Client: The target is a hemerythrin-like domain-containing protein from Gammaproteobacteria. Its sequence is: MMLLINPDDPRYRLDVKSMDETHLEFIELVNKLGSAHRDEFRILFEDLVEHTKAHFNAENELMHESGFPAIREHMGEHERILGDLNRMEMRVSLGNTLIPRAYVKDSLPGWLELHAQTMDSALTAHLKSRIQHTIQIDT

The starting binder is an antibody Fv with a heavy chain (HC) and a light chain (LC): VH: QVQLVQSGAEVKKPGASVKVSCKASGYTFTDFPIHWVRQAPGQGLEWMGRIHGKDGDTKYAPRLQDRVTMTRDTSTSTVYMELSSLRSEDTAVYYCARIFLLPDSYWGQGTTVTVSS VL: DVVMTQSPLSLPVTLGQPASISCKSSQSRFKYSLMAFLNWFQQRPGQSPRRLIYEGSDRDSGVPDRFSGSGSGTDFTLKISRVEAEDVGVYYCMQSLFFPYTFGQGTRLEIK

Predicted starting complex, target first:
Amino acid sequence: MMLLINPDDPRYRLDVKSMDETHLEFIELVNKLGSAHRDEFRILFEDLVEHTKAHFNAENELMHESGFPAIREHMGEHERILGDLNRMEMRVSLGNTLIPRAYVKDSLPGWLELHAQTMDSALTAHLKSRIQHTIQIDT
Amino acid sequence: QVQLVQSGAEVKKPGASVKVSCKASGYTFTDFPIHWVRQAPGQGLEWMGRIHGKDGDTKYAPRLQDRVTMTRDTSTSTVYMELSSLRSEDTAVYYCARIFLLPDSYWGQGTTVTVSS
Amino acid sequence: DVVMTQSPLSLPVTLGQPASISCKSSQSRFKYSLMAFLNWFQQRPGQSPRRLIYEGSDRDSGVPDRFSGSGSGTDFTLKISRVEAEDVGVYYCMQSLFFPYTFGQGTRLEIK
Repeated sequence: MMLLINPDDPRYRLDVKSMDETHLEFIELVNKLGSAHRDEFRILFEDLVEHTKAHFNAENELMHESGFPAIREHMGEHERILGDLNRMEMRVSLGNTLIPRAYVKDSLPGWLELHAQTMDSALTAHLKSRIQHTIQIDT
Repeated sequence: QVQLVQSGAEVKKPGASVKVSCKASGYTFTDFPIHWVRQAPGQGLEWMGRIHGKDGDTKYAPRLQDRVTMTRDTSTSTVYMELSSLRSEDTAVYYCARIFLLPDSYWGQGTTVTVSS
Repeated sequence: DVVMTQSPLSLPVTLGQPASISCKSSQSRFKYSLMAFLNWFQQRPGQSPRRLIYEGSDRDSGVPDRFSGSGSGTDFTLKISRVEAEDVGVYYCMQSLFFPYTFGQGTRLEIK
């Protein structure tokens, strides 16, 4: 059975616990969807959409709470992907999994790789800098 | 040192509004949000919402969003929480807090609001 | 809203003995770790709350190492290895993943 995304790839480890755990959970769901049959696919796809909404909401709040400069660009990408996921979820709910399966196989892995290495990496670098700055001010 | 100092206790009648202030010091006010949490007598904690110091961006708990308004004044480093159409169940201690998702949190001393007829 | 359910609600403990507080999340349909978004707060009598644990297991500054957090999925635990007199108070778990953020109902720790 072939994994769509390698969970052990160090490029997904950004050393912020909440983000790393969320990326691993996303990878797990995508890999399960890649081999899911019939009714399992629908349930797992609903889980993916719910997970992604929650993750993006948490990241958006983290960007607000830390004053992340590129918040508008990052939130814009979140909105774009959620739009795609919602359209695929509607197809799945109507019993059509052909296009959703192609999306999971052909689009999501590349998106995660790029997003993690660019936008999420920039956010984690910002968070680490804010911790150092906050420690200095509060001491 | 980080310090959050709140306004004093309030006694209100049902249907009135209350506005509680929270003055921040010891850090750059515009860098962080302030959260509001309340606690009814003998009960647990309820998150009400938060406001960011820089742009005044707000997020409110859905149960309260029709009645709560949070504002801030960057010139005095002060956040305000206003709750309208007060009911007896709004009787509580109201806390402001800087709950940054990274290390350390700081809380105000609490403001008792009593709503009685 | 995500419901956080604590047990026990009342916890009498002998000085120097361990204590354990459970917190369970209503978010259980799929394996979804709230661990990275789980917080523990302490409220001593007559005081404001303070955070003890964030991200499930990380201690805030000045929190003694006798406090530890653990858990996975929807089941979380705060442990105190040796209870001291200053530990008297009410303990709350809180999840910060889903809006609105929600607390458990609290566990009152008392010295027996």

Where does it sit?

Consultant: On a mostly helical surface that includes target residues K17, E25, D47, H51, E65 and R130. All structures and binding effects here are model predictions, so experiments might show something different. Binder residues carry HC or LC, and unprefixed ones belong to the target. Numbering is sequential along each chain.

Client: What does HC G26Q do?

Consultant: HC G26, in CDR-H1, only grazes I137 and D138. Affinity is expected to stay about the same, so the starting design remains the baseline. The glutamine finds no lasting partner, probably because it lies at the rim.

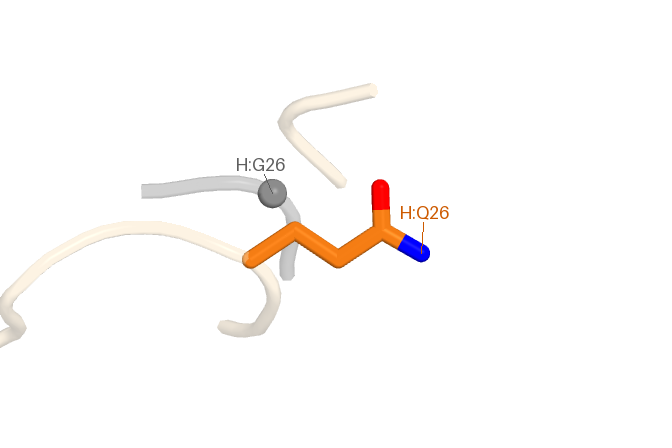
HC G26Q, with the old residue gray and the new one orange; target residues, blue in close-ups, are too distant to appear here. The close-ups each come from a single predicted structure, whose polar contacts are dashed; the discussion ignores those that don't recur across predictions.

Client: And HC Y27W, next door?

Consultant: HC Y27 just brushes I137. No real change in affinity is expected, and the baseline stands. Tryptophan makes no steady contact, so its larger ring seems to go unused.

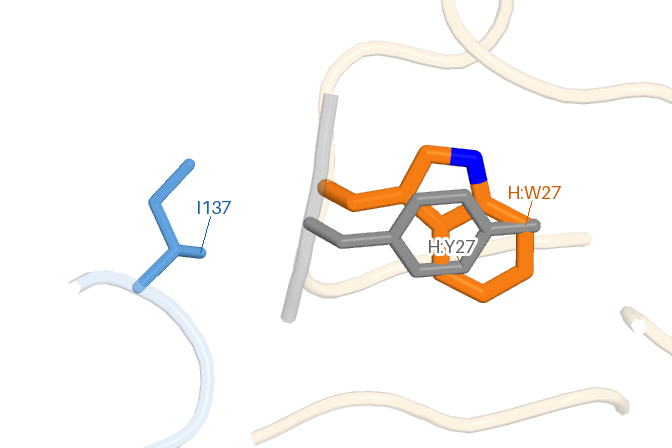
HC Y27W beside target I137.

Client: What about LC L97F?

Consultant: LC L97, in CDR-L3, rests against A54. The mutation is expected to enhance affinity greatly, and this mutant becomes the baseline. Phenylalanine keeps A54 and also reaches T22, H51, H55 and A58, probably filling space that leucine leaves empty. Elsewhere, HC K59 gains a salt bridge to E61.

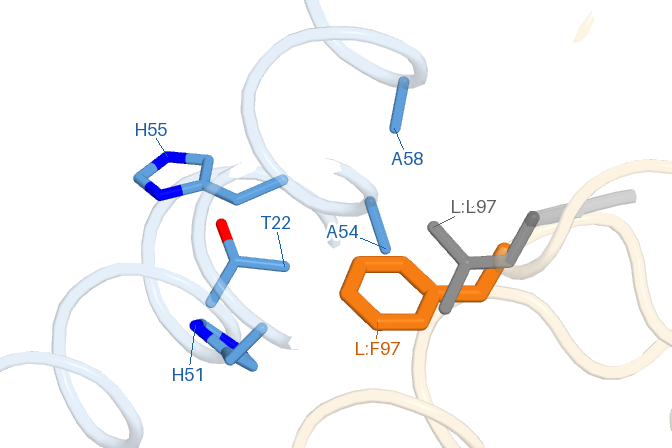
LC L97F among target T22, H51, A54, H55 and A58.

Client: How does LC F30L fare?

Consultant: LC F30, in CDR-L1, lies against E25, L29, D47, E50 and H51. This mutant is expected to be a much weaker binder and is dropped. Leucine holds only E50 and H51, suggesting that it takes a broad ring to span this patch.

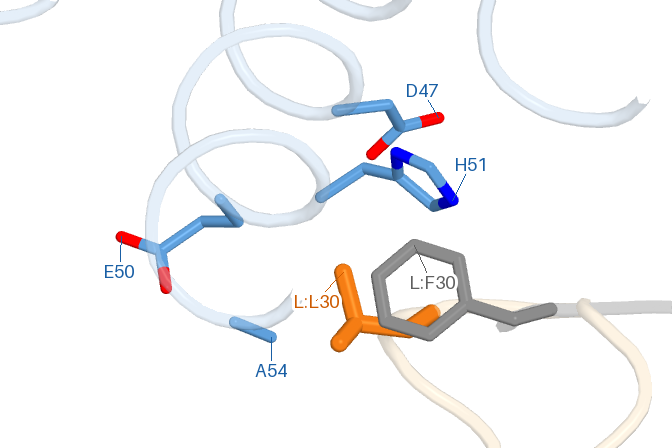
LC F30L with target D47, E50, H51 and A54, the old binder overlaid on the new pose.

Client: And HC F100E together with LC F30N?

Consultant: HC F100, in CDR-H3, touches E65, while LC F30 covers the patch just described. The pair is expected to reduce affinity sharply, so neither is kept. The glutamate still meets E65, and the asparagine contacts only D47, with a hydrogen bond. Charge repulsion and lost ring packing could both contribute.

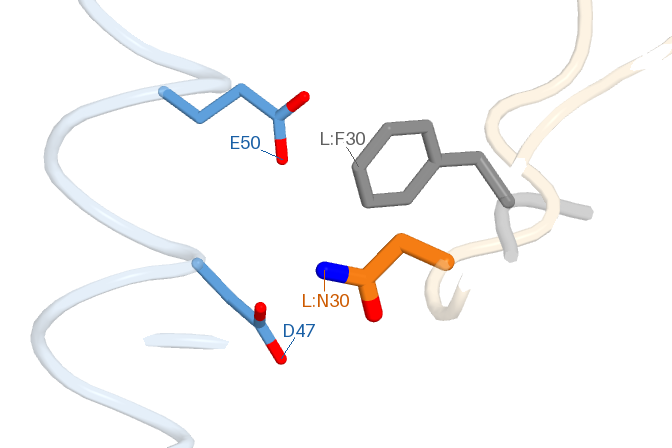
LC F30N with target D47 and E50, the old binder overlaid on the new pose.

Client: What happens with HC D31W and LC S33Y?

Consultant: HC D31 leans on R130 and makes a backbone hydrogen bond with it; LC S33 hydrogen-bonds to E25 and H51. A weaker binder is expected, leaving the baseline unchanged. Tryptophan touches R130, H133 and I137, while tyrosine rests on E25 without the serine's bonds. That polar loss may outweigh the added packing, though the two effects cannot be separated.

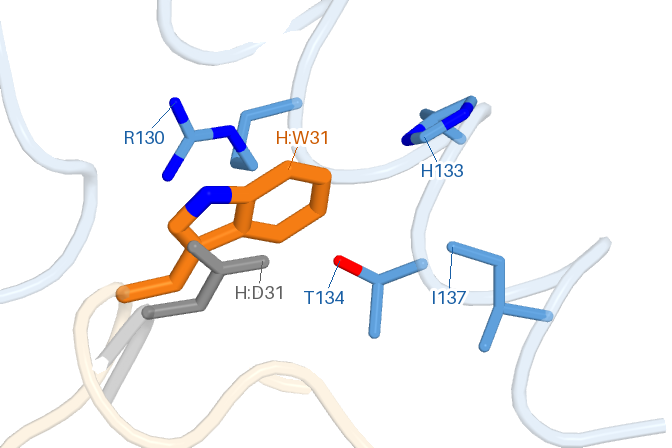
HC D31W near target R130, H133, T134 and I137.

Client: What of HC D57L?

Consultant: HC D57, in CDR-H2, sits against H64. Expected affinity is essentially unchanged, so the aspartate stays. Leucine only skims H64, which suggests this contact matters little.

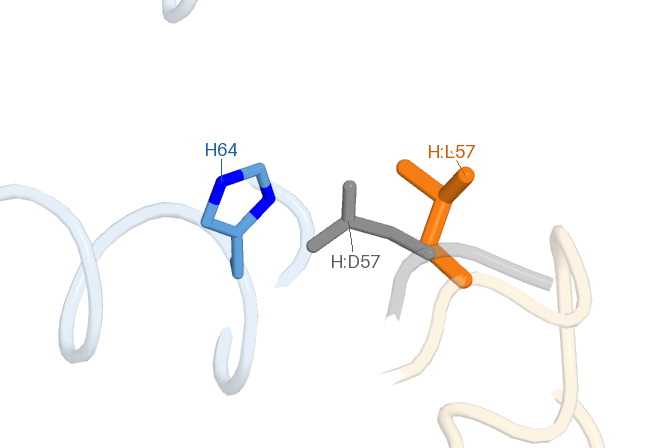
HC D57L beside target H64.

Client: How about LC A36S with LC E55V?

Consultant: LC A36 nestles against K17, S18 and E21. LC E55, in CDR-L2, touches K17 and hydrogen-bonds to S18. Together the mutations are expected to reduce affinity greatly, and both are set aside. Serine adds hydrogen bonds to K17 and E21, but valine retains only the K17 contact. Losing the S18 bonds may be the cost, as may burying a polar serine.

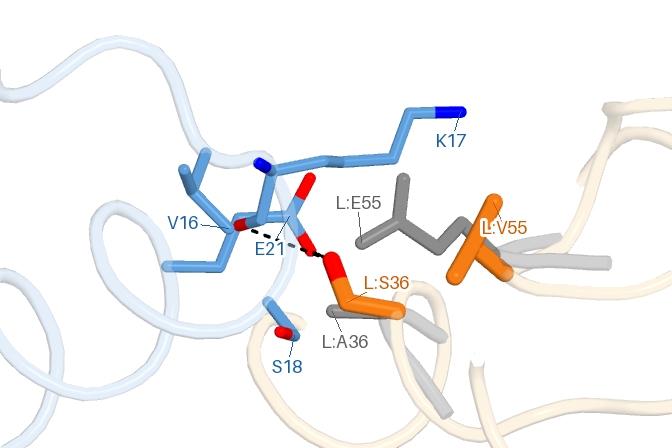
LC A36S and LC E55V with target V16, K17, S18 and E21.

Client: And LC S33T plus LC F97H?

Consultant: LC S33 bonds to E25 and H51, and LC F97 fills the space around A54. The mutant is expected to be a weaker binder, so the baseline holds. Threonine touches T22 in place of those bonds, and histidine reaches only A54. Either loss could explain the result.

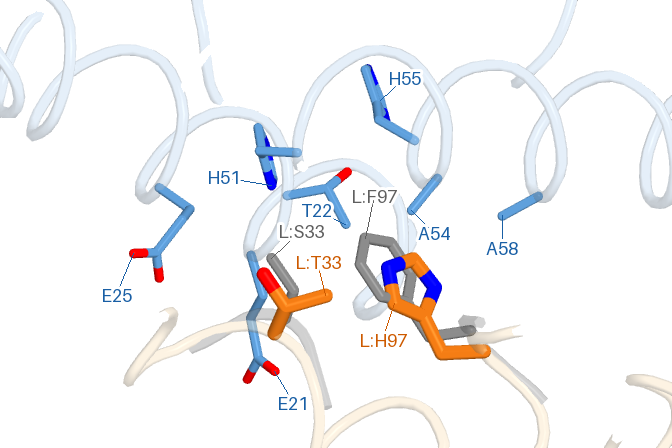
LC S33T and LC F97H with target residues including T22, E25, H51 and A54.

Client: What does HC F100H do?

Consultant: HC F100 lies against E65. Affinity is expected to hold roughly level, and phenylalanine stays. Histidine makes the same contact, so either ring appears to serve.

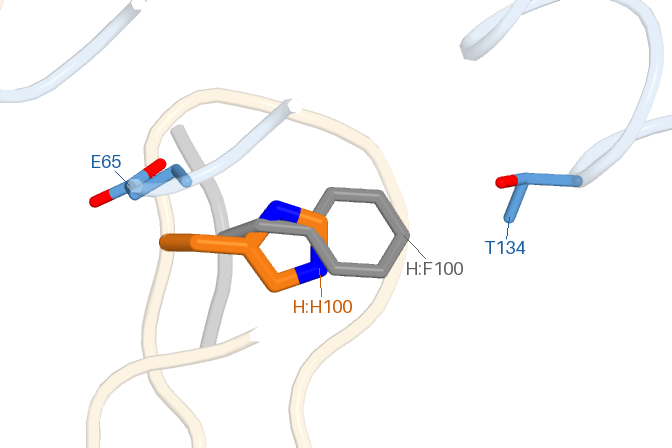
HC F100H near target E65 and T134.

Client: How does LC R29V compare?

Consultant: LC R29, in CDR-L1, forms salt bridges with D47 and E50. A far weaker binder is expected, and the mutation is dropped. Valine merely brushes E25 and H51, and neighbouring LC K31 and LC Y32 lose their backbone bonds to E25. The positive charge probably helps anchor the loop.

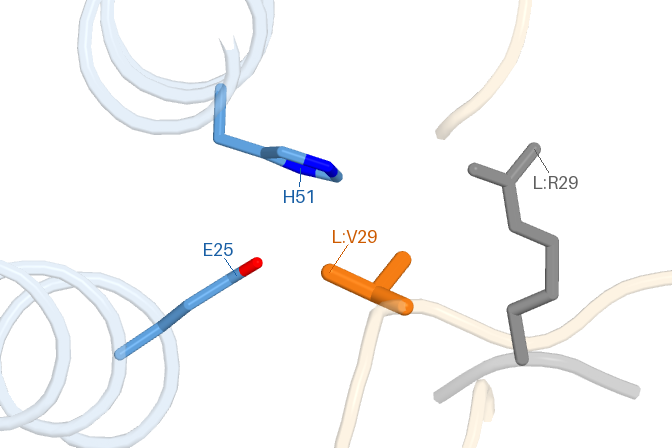
LC R29V with target E25 and H51, the old binder overlaid on the new pose.

Client: What about LC Y32R?

Consultant: LC Y32 lies along E21, L24 and E25, hydrogen-bonding to E28 and, through its backbone, to E25. This mutation is expected to enhance affinity and joins LC L97F in the baseline. Arginine preserves the packing and the backbone bond while forming salt bridges with E21 and E28. Its long, positively charged side chain seems well matched to this acidic helix face.

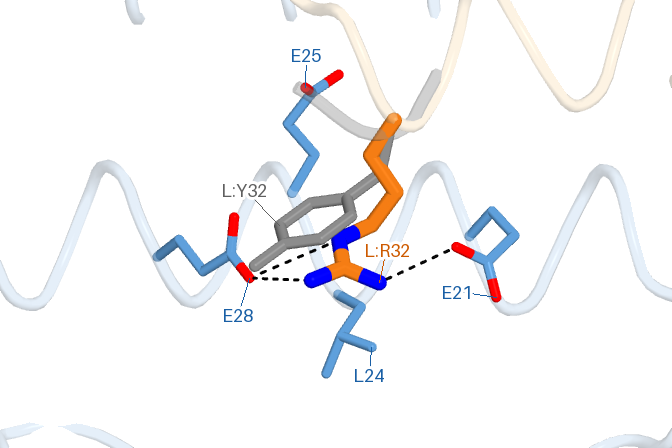
LC Y32R against target E21, L24, E25 and E28.

Client: And HC H52V with HC I99N?

Consultant: HC H52, in CDR-H2, hydrogen-bonds to the backbone of H64; HC I99, in CDR-H3, has no stable target contact. The mutant is expected to be a stronger binder, so both mutations enter the baseline. Valine settles against H64, and HC N99 and HC F100 gain backbone bonds to E65, although HC D31 lets go of R130. The loops may fit better around H64 and E65, but neither mutation can be credited alone.

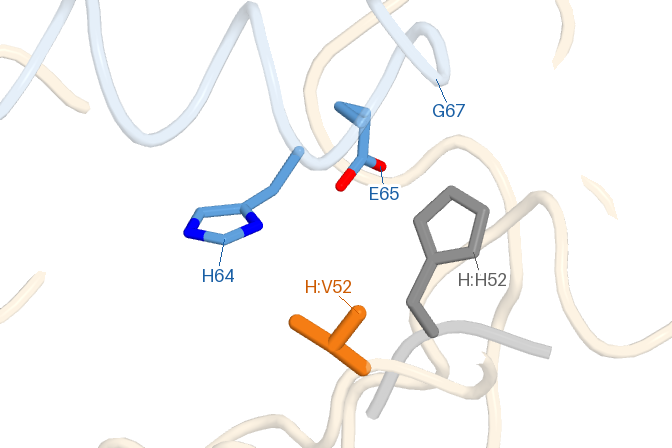
HC H52V with target H64, E65 and G67.

Client: What happens with LC R29Y?

Consultant: LC R29 still pairs with D47 and E50. Tyrosine is expected to reduce affinity steeply and is not adopted. It touches T22 and E25 and hydrogen-bonds to H51, but the salt bridges vanish, along with backbone bonds from LC K31, LC R32 and LC S33 to E25. The new contacts apparently cannot replace that anchoring.

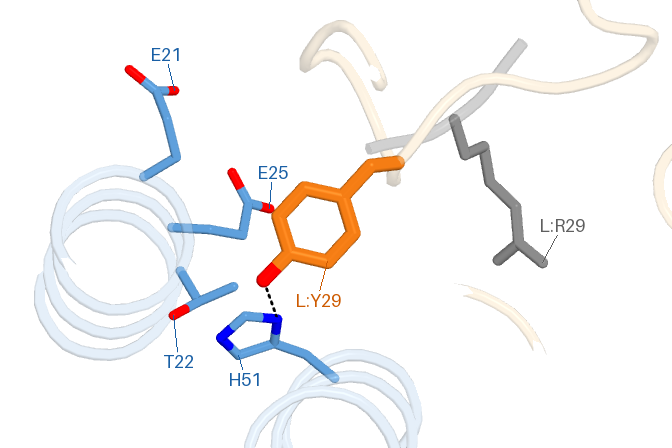
LC R29Y with target E21, T22, E25 and H51, the old binder overlaid on the new pose.

Client: And LC R29K?

Consultant: The same bridges to D47 and E50 are in play. Comparable affinity is expected, so the baseline keeps arginine. Lysine forms both bridges, which points to positive charge as the feature that matters.

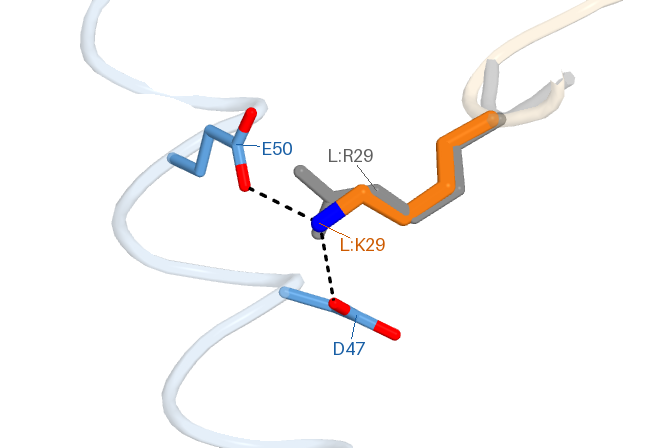
LC R29K beside target D47 and E50.

Client: How about LC R29W with LC F37D?

Consultant: LC R29 bridges those two acids, while LC F37, also in CDR-L1, contacts S18, T22 and A58. This mutant is expected to be a much weaker binder and is discarded. Tryptophan only rests on E50, aspartate only hydrogen-bonds to S18, and LC R32 loses its bridge to E21. The missing positive charge is a likely cause, though lost ring packing may add to it.

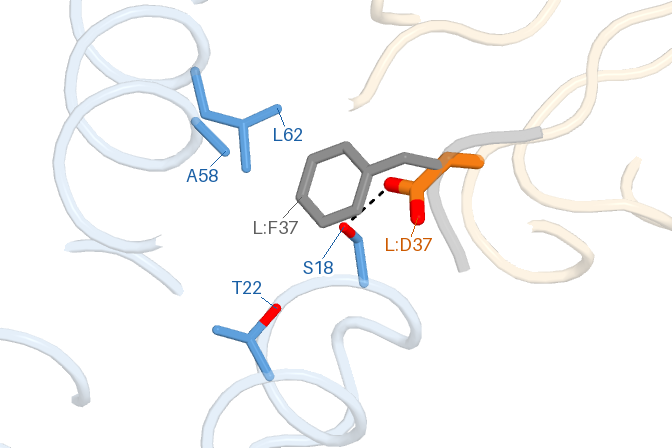
LC F37D near target S18, T22, A58 and L62.

Client: Which design comes out best overall?

Consultant: The one carrying LC L97F, LC Y32R, HC H52V and HC I99N, which is expected to be a much stronger binder than the start: VH: QVQLVQSGAEVKKPGASVKVSCKASGYTFTDFPIHWVRQAPGQGLEWMGRIVGKDGDTKYAPRLQDRVTMTRDTSTSTVYMELSSLRSEDTAVYYCARNFLLPDSYWGQGTTVTVSS VL: DVVMTQSPLSLPVTLGQPASISCKSSQSRFKRSLMAFLNWFQQRPGQSPRRLIYEGSDRDSGVPDRFSGSGSGTDFTLKISRVEAEDVGVYYCMQSFFFPYTFGQGTRLEIK

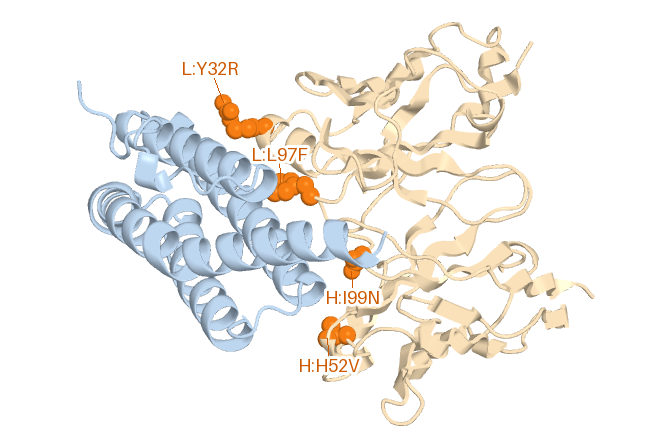
The whole final complex, with the target pale blue, the binder pale orange and side chains that differ from the start as orange spheres.

Client: So what does this target want from a binder?

Consultant: The predictions favor positive charges facing its acidic helices: arginine or lysine at LC 29 for D47 and E50, and arginine at LC 32 for E21 and E28. They prefer phenylalanine to leucine at both LC 30 and LC 97, around H51 and A54. Near H64 and E65, they favor HC V52 and HC N99 as a pair.

Evidence from paired mutations is less certain, but supports keeping serine at LC 33, alanine at LC 36, phenylalanine at LC 37 and glutamate at LC 55. The single mutations at HC 26, HC 27, HC 57 and HC 100 make little predicted difference. Above all, the predictions argue against removing the charge at LC 29, shrinking the ring at LC 30, or disturbing CDR-L1's hydrogen bonds to E25.